Researcher: The target is a flavodoxin domain-containing protein from Alteromonadaceae, possibly just one domain of it.

Target sequence: MAHITPPFEIIVGSVLGATEYVADAIKALCDELGFAANVHFQPDLNALDCNSTWIICSSTHGAGDLPDNIQPFYKELTSTSLGNTYYLIGLGDSSYDTYCGAAEKLHQQMQKAGAVELSAPFLIDVLQHPIPEDVAVEWLKQQLA

Starting minibinder: GKKEKEKRKEEFKKILSRILKQFKELKEILKKAKENGDPDVDEEKEILKKRLDSLFDYLSNKFAGDPEFQKEIEKERKKVYDEIEKL

Here is the predicted structure of the unmutated complex.
Amino acid sequence: MAHITPPFEIIVGSVLGATEYVADAIKALCDELGFAANVHFQPDLNALDCNSTWIICSSTHGAGDLPDNIQPFYKELTSTSLGNTYYLIGLGDSSYDTYCGAAEKLHQQMQKAGAVELSAPFLIDVLQHPIPEDVAVEWLKQQLA
Amino acid sequence: GKKEKEKRKEEFKKILSRILKQFKELKEILKKAKENGDPDVDEEKEILKKRLDSLFDYLSNKFAGDPEFQKEIEKERKKVYDEIEKL
């Protein structure tokens, strides 16, 4: 009974570059399919449409830390009630013990705030997929079909 | 055919361009970290190298068996690494 509700809010957490390419490719896919979507490279919870479906794309830095740019969003999220739906895409480097730890933190906090996952988090190992946007777009196409 | 070769060459150029664009963005991040006196700059430099190796290895594997493309990949990889060493 969970539904997608455009316009999508594409929320980006990024360290060292690859997640922006994922977000841009997802935006391009949304445009191709006729879904309105907004990309947020410095996400501000107060500027997001909390009644729409969110697509959260985040890499992980070091020991499973949230990227600096998404930490204010995460902090605001801890005191927010939600009811919307979301997808979560995590980028990680499998040479680290805490592979995709930021995605896990965001996933848990979205659930805690009351949001409803549309699918299990999609985790991309950038060592196996150095062009992760191709994999992310293919996955999201399947979700939106 | 001739059309398949042109399509494959266009794909190669697209992926190489994407790699080089990401390198320029990562280089700018590293420069800012160095300007700010970030104590982790040497570690970030090594992460950048590892990341770029993954990208160039991906391109090399995707175009395995194409000696002309392999030459270009290694030429670009060397240029990128030489630039990183200057940082």

Modeller: All structures and changes in binding here are predicted, not measured.

Researcher: The first candidate has L26K and L55Q. Binder L26, in helix 1, rests against target L16, and binder L55, in helix 2, against target P130.

Modeller: It ranks far worse, with no reliable pose. Both leucines meet nonpolar partners, so polar replacements probably cost hydrophobic contact.

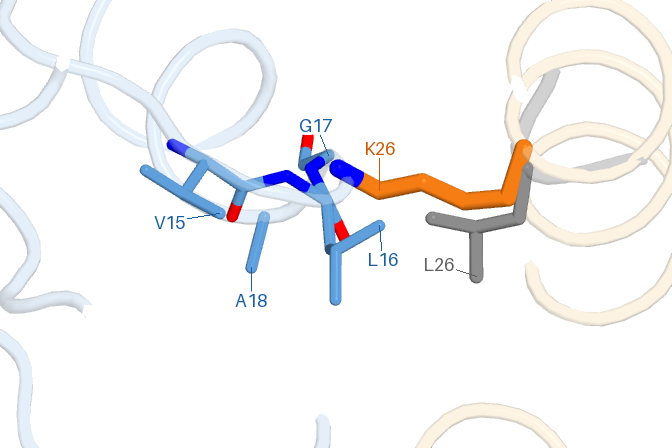
L26K overlaid on the earlier pose near target L16 and G17, with the old side chain gray, the new one orange and the target blue. The close-ups each come from a single predicted structure, whose polar contacts are dashed; the text goes by what most predictions agree on, which may be fewer bonds.

Researcher: What about K21Q with E25Q? In helix 1, binder K21 lies against target Y21, and E25 hydrogen-bonds to that tyrosine.

Modeller: The predicted effect is negative, and the placement is uncertain. Two charges disappear together, so neither edit can be singled out.

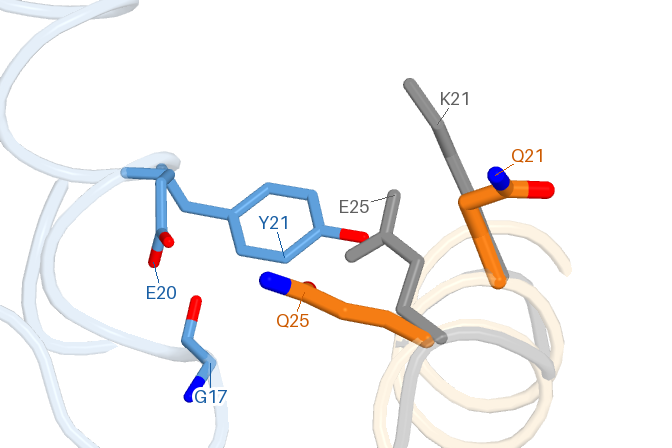
K21Q and E25Q overlaid on the earlier pose beside target E20 and Y21.

Researcher: And Q22I with E25Y? Binder Q22 touches target Y21 and, like E25, forms a hydrogen bond with it, in this case involving backbone.

Modeller: This is inferior by the score, without a dependable pose. Greasier side chains may disturb the polar contacts around the tyrosine.

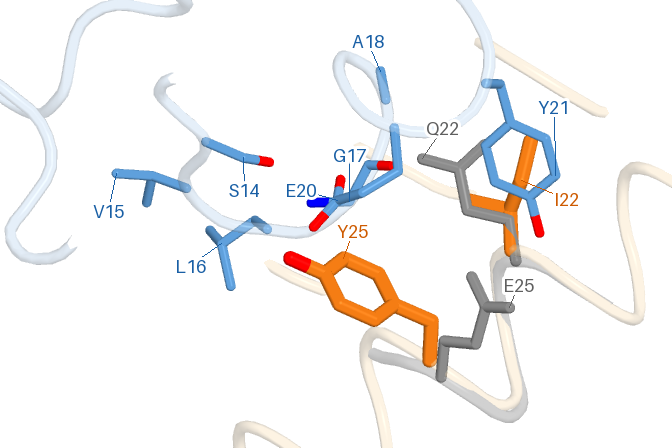
Q22I and E25Y overlaid on the earlier pose near target G17 and Y21.

Researcher: In helix 2, take S54I and Y58K. Binder S54 grazes target L127 and P130, while Y58 leans on P130 and I131.

Modeller: It ranks worse, and its position is unresolved. Lysine may cover that nonpolar patch less well than a ring, though the isoleucine could also contribute.

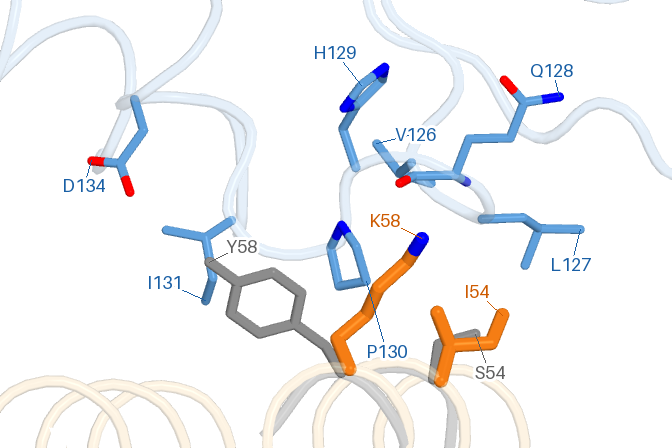
S54I and Y58K overlaid on the earlier pose by target L127, P130 and I131.

Researcher: Next come R18I and R51Y. Binder R18, in helix 1, touches target Y21 and I131 and salt-bridges to E133. Binder R51, in helix 2, meets target V126.

Modeller: The predicted effect is strongly negative, and no trustworthy pose emerges. Isoleucine cannot form the salt bridge, which is one plausible cause.

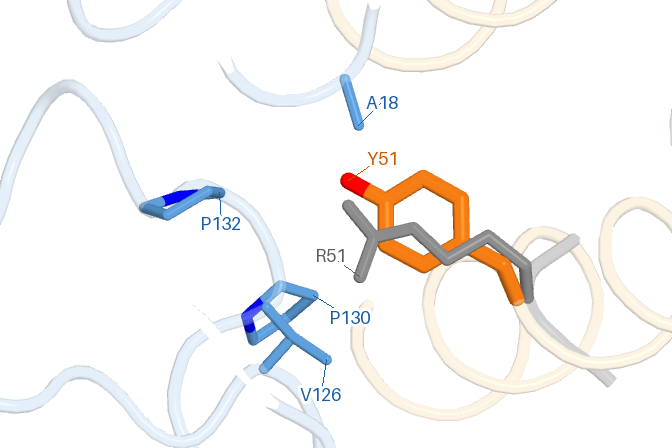
R51Y with target V126 and P130.

Researcher: What does L26W do alone, where the binder's leucine contacts target L16?

Modeller: It ranks better and becomes the best design so far. Tryptophan keeps that contact and adds a hydrogen bond to the backbone of target L16. Its ring offers both a broad nonpolar face and an NH donor, which probably suits this loop.

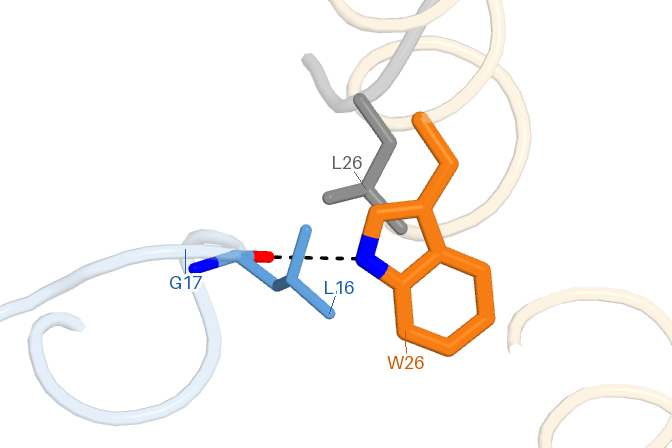
L26W beside target L16 and G17.

Researcher: With W26 in place, consider L55N. The binder's leucine now touches target P130 and I131.

Modeller: That is far inferior by the score. Binder N55 still meets target P130 and hydrogen-bonds to the V126 backbone, but the pose shifts. Binder K14 gains a salt bridge to target D134, and R51 and S54 engage target L127. Meanwhile, binder Q22 and E25 stop resting on target Y21, and W26 loses its hydrogen bond. Those losses apparently outweigh the gains.

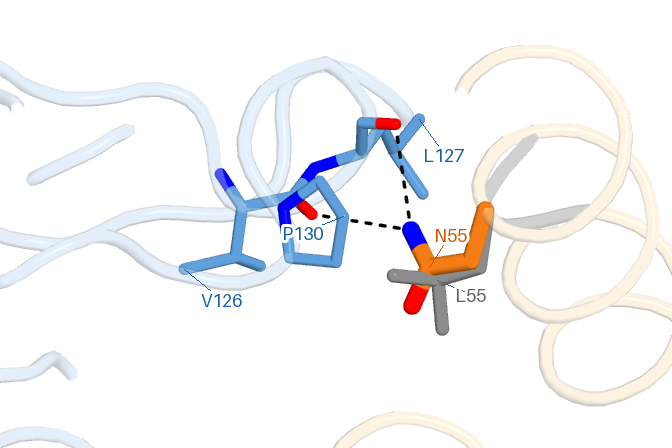
L55N near target V126, L127 and P130, with the old binder overlaid on the new pose.

Researcher: What about E25Q with K50Y? Binder E25 touches and hydrogen-bonds to target Y21. K50, in helix 2, salt-bridges to target D93, hydrogen-bonds to S95 and touches L127.

Modeller: The pair ranks far worse. Binder Q25 preserves its contacts, but Y50 keeps only target L127. Binder R51 and S54 also let go of target V126 and P130, respectively. The lysine's lost polar contacts may matter in this pose, though that edit isn't isolated.

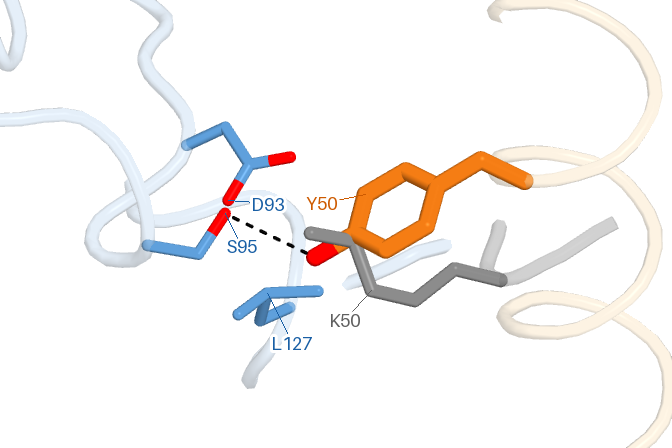
K50Y with target D93, S95 and L127.

Researcher: And K21E alone? The binder's lysine only brushes target Y21 here.

Modeller: The predicted effect is negative. Glutamate sits more fully against the tyrosine, so the contacts don't explain the decline.

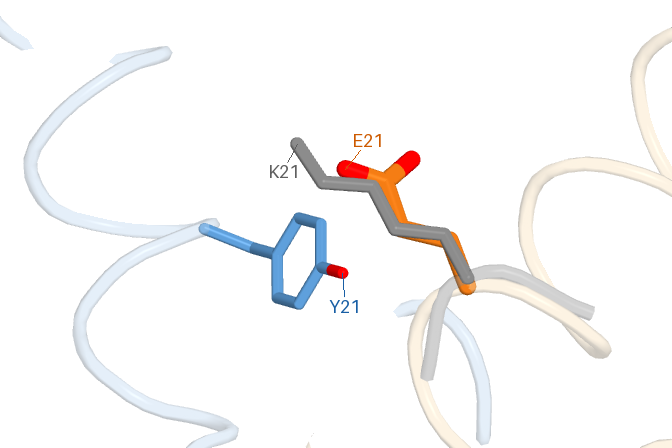
K21E beside target Y21.

Researcher: Now I47H comes with L55N, both in helix 2. Binder I47 scarcely reaches target Y96, and L55 lies on P130 and I131.

Modeller: This is superior by the score, so both edits carry forward. Binder H47 nestles against target S95 and Y96, hydrogen-bonding to the serine's side chain and backbone. N55 bonds to the backbone of target V126 and L127 and still touches P130.

The pose shifts: binder K14 pairs with target D134, I15 meets P130, and E44 hydrogen-bonds to Y96, while binder Q22 and E25 lose contacts with target Y21. Since L55N alone ranks far worse, histidine probably supplies an anchor that makes a shifted pose worthwhile.

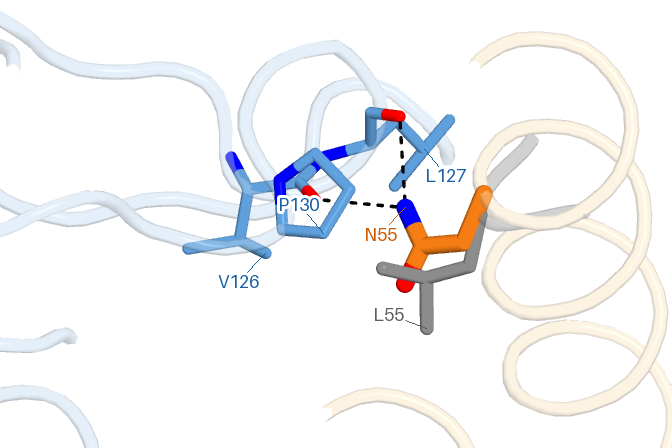
L55N by target V126, L127 and P130, with the old binder overlaid on the new pose.

Researcher: From there, what about R51E and S54A? Binder R51 rests on target V126 and L127, and S54 touches L127 and hydrogen-bonds to its backbone.

Modeller: The predicted effect is strongly negative. Both still touch target L127, but alanine cannot make the hydrogen bond, and binder E51 puts negative charge near target D93. Either could hurt, despite a new bond from binder E25 to the target's G17 backbone.

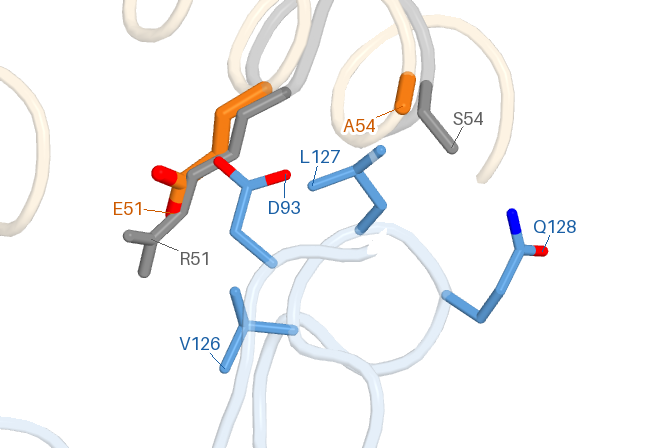
R51E and S54A near target D93, V126 and L127.

Researcher: Take I29A with S54W. Binder I29, in helix 1, skims target L16, and S54 has that bond to target L127.

Modeller: It ranks worse. Binder A29 still skims L16, and W54 contacts target L127 and Q128 without the hydrogen bond. Binder H47 also loses its bond to the target's S95 backbone. Extra bulk seems a poor trade for those bonds.

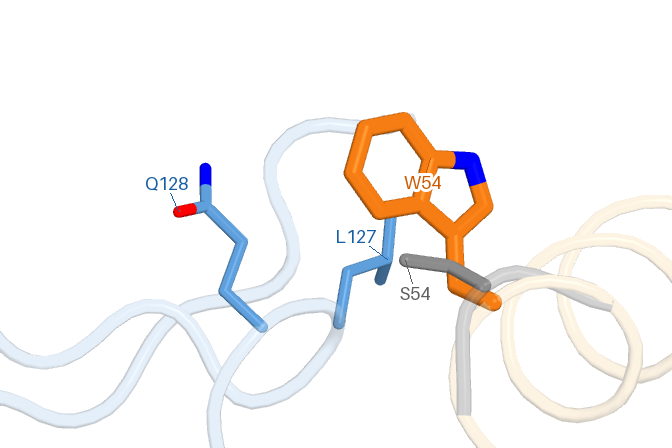
S54W beside target L127 and Q128.

Researcher: And E44D with K50L? In helix 2, binder E44 touches and hydrogen-bonds to target Y96, while K50 now just rests against S95.

Modeller: The ranking is about the same, so neither is kept. The shorter D44 retains the hydrogen bond, and L50 still meets target S95. With no salt bridge in this pose, the lysine's charge appears dispensable.

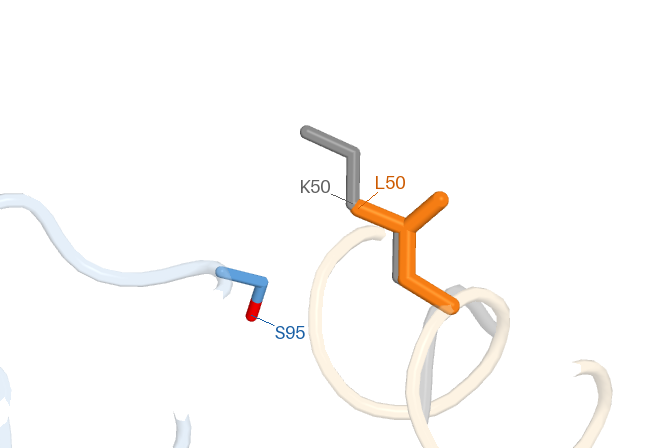
K50L next to target S95.

Researcher: Back in helix 1, consider I15V and R18I. Binder I15 contacts target P130, and R18 still touches Y21 and I131 and pairs with E133.

Modeller: That is far inferior by the score, with no credible pose. Losing the salt bridge may again be responsible, although valine also has less reach than isoleucine.

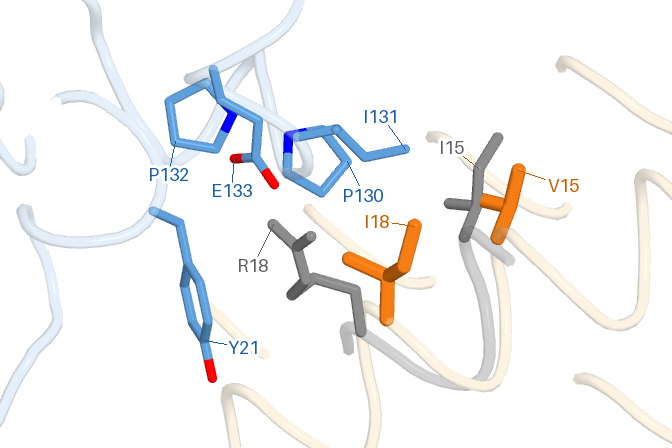
I15V and R18I near target Y21, P130, I131 and E133.

Researcher: What about H47N and R51H? Binder H47 touches target S95 and Y96 and hydrogen-bonds to the serine, while R51 lies along V126 and L127.

Modeller: It ranks far worse. Binder H51 keeps both neighbours and E25 regains a bond to target Y21, but N47 offers only a hydrogen bond to target Y96. Losing the grip on S95 is the likelier cause.

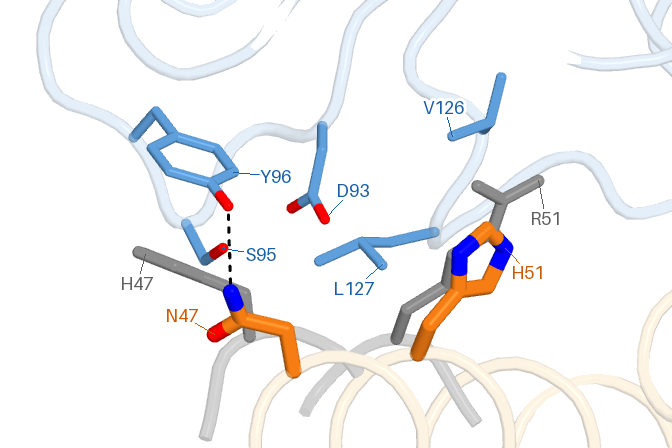
H47N and R51H among target S95, Y96, V126 and L127.

Researcher: Next, K21E is paired with R51L. Binder K21 now rests on target Y21, and R51 on V126 and L127.

Modeller: The predicted effect is positive, and both edits join the best design so far. Binder E21 touches target Y21 and gains a hydrogen bond to it. L51 keeps both nonpolar neighbours, which plausibly suit leucine better than a charged residue. K21E alone ranks worse in the earlier pose, so the credit can't be divided.

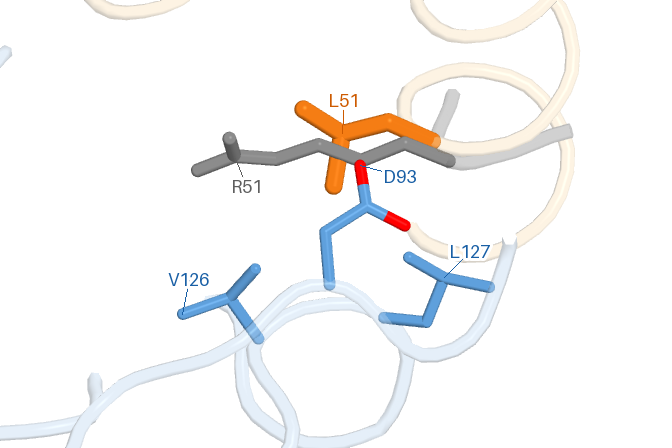
R51L near target D93, V126 and L127.

Researcher: And R18H with E25P? Binder R18 contacts target Y21, I131 and E133 as before, and E25 hydrogen-bonds to the G17 backbone.

Modeller: This ranks far worse, and the placement becomes unreliable. Histidine is shorter than arginine and mostly uncharged, while proline tends to disrupt a helix. Either might be enough.

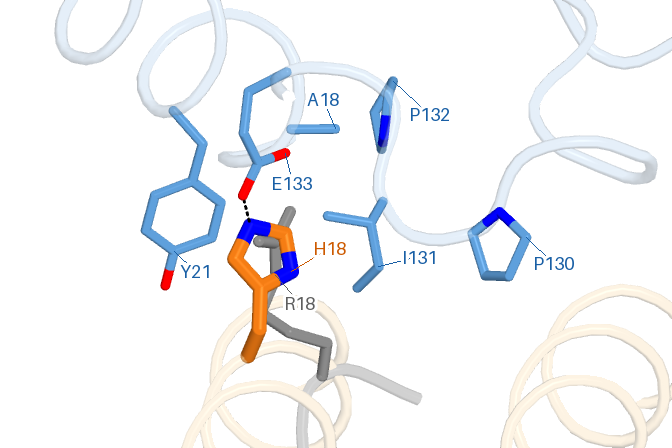
R18H near target Y21, I131 and E133.

Researcher: What about E25Q with L87I? Binder E25 has that bond to target G17, and L87, in the terminal loop, makes no lasting target contact.

Modeller: The predicted effect is neutral, and neither is kept. Binder Q25 trades the bond for contact with target L16, perhaps an even exchange, and I87 still has no steady partner.

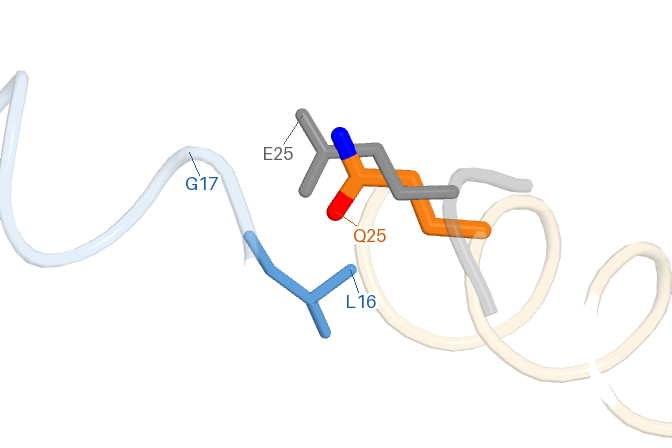
E25Q beside target L16 and G17.

Researcher: Which design is best overall?

Modeller: The one carrying K21E, L26W, I47H, R51L and L55N. It ranks far better than the start, and its interface is predicted with confidence.

Final design: GKKEKEKRKEEFKKILSRILEQFKEWKEILKKAKENGDPDVDEEKEHLKKLLDSNFDYLSNKFAGDPEFQKEIEKERKKVYDEIEKL

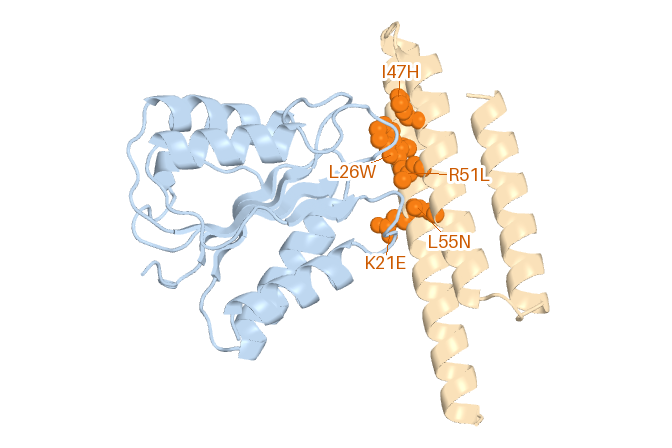
The final complex, with the target pale blue, the binder pale orange and the changed side chains as orange spheres.

Researcher: So what does this target want from a binder?

Modeller: The predictions favor nonpolar cover edged with well-placed polar groups. In helix 1, binder K14 and R18 supply long positive side chains for target D134 and E133. Binder E21 and E25 hydrogen-bond to target Y21 and G17, although glutamine seems tolerated at 25. Binder W26 and I29 cover target L16, and I15 covers P130 and I131.

In helix 2, binder H47 and E44 provide a ring and hydrogen bonds for target S95 and Y96. Binder L51 and Y58 give nonpolar contact to target V126, L127 and P130. Small polar S54 and N55 bond to that loop's backbone, but N55 is favored only alongside H47.

On the binder, the predictions argue against replacing R18, H47 or S54, and against lysine at 26 or 58, proline at 25, or negative charge at 51 near target D93. These warnings come from paired edits, so each is an inference.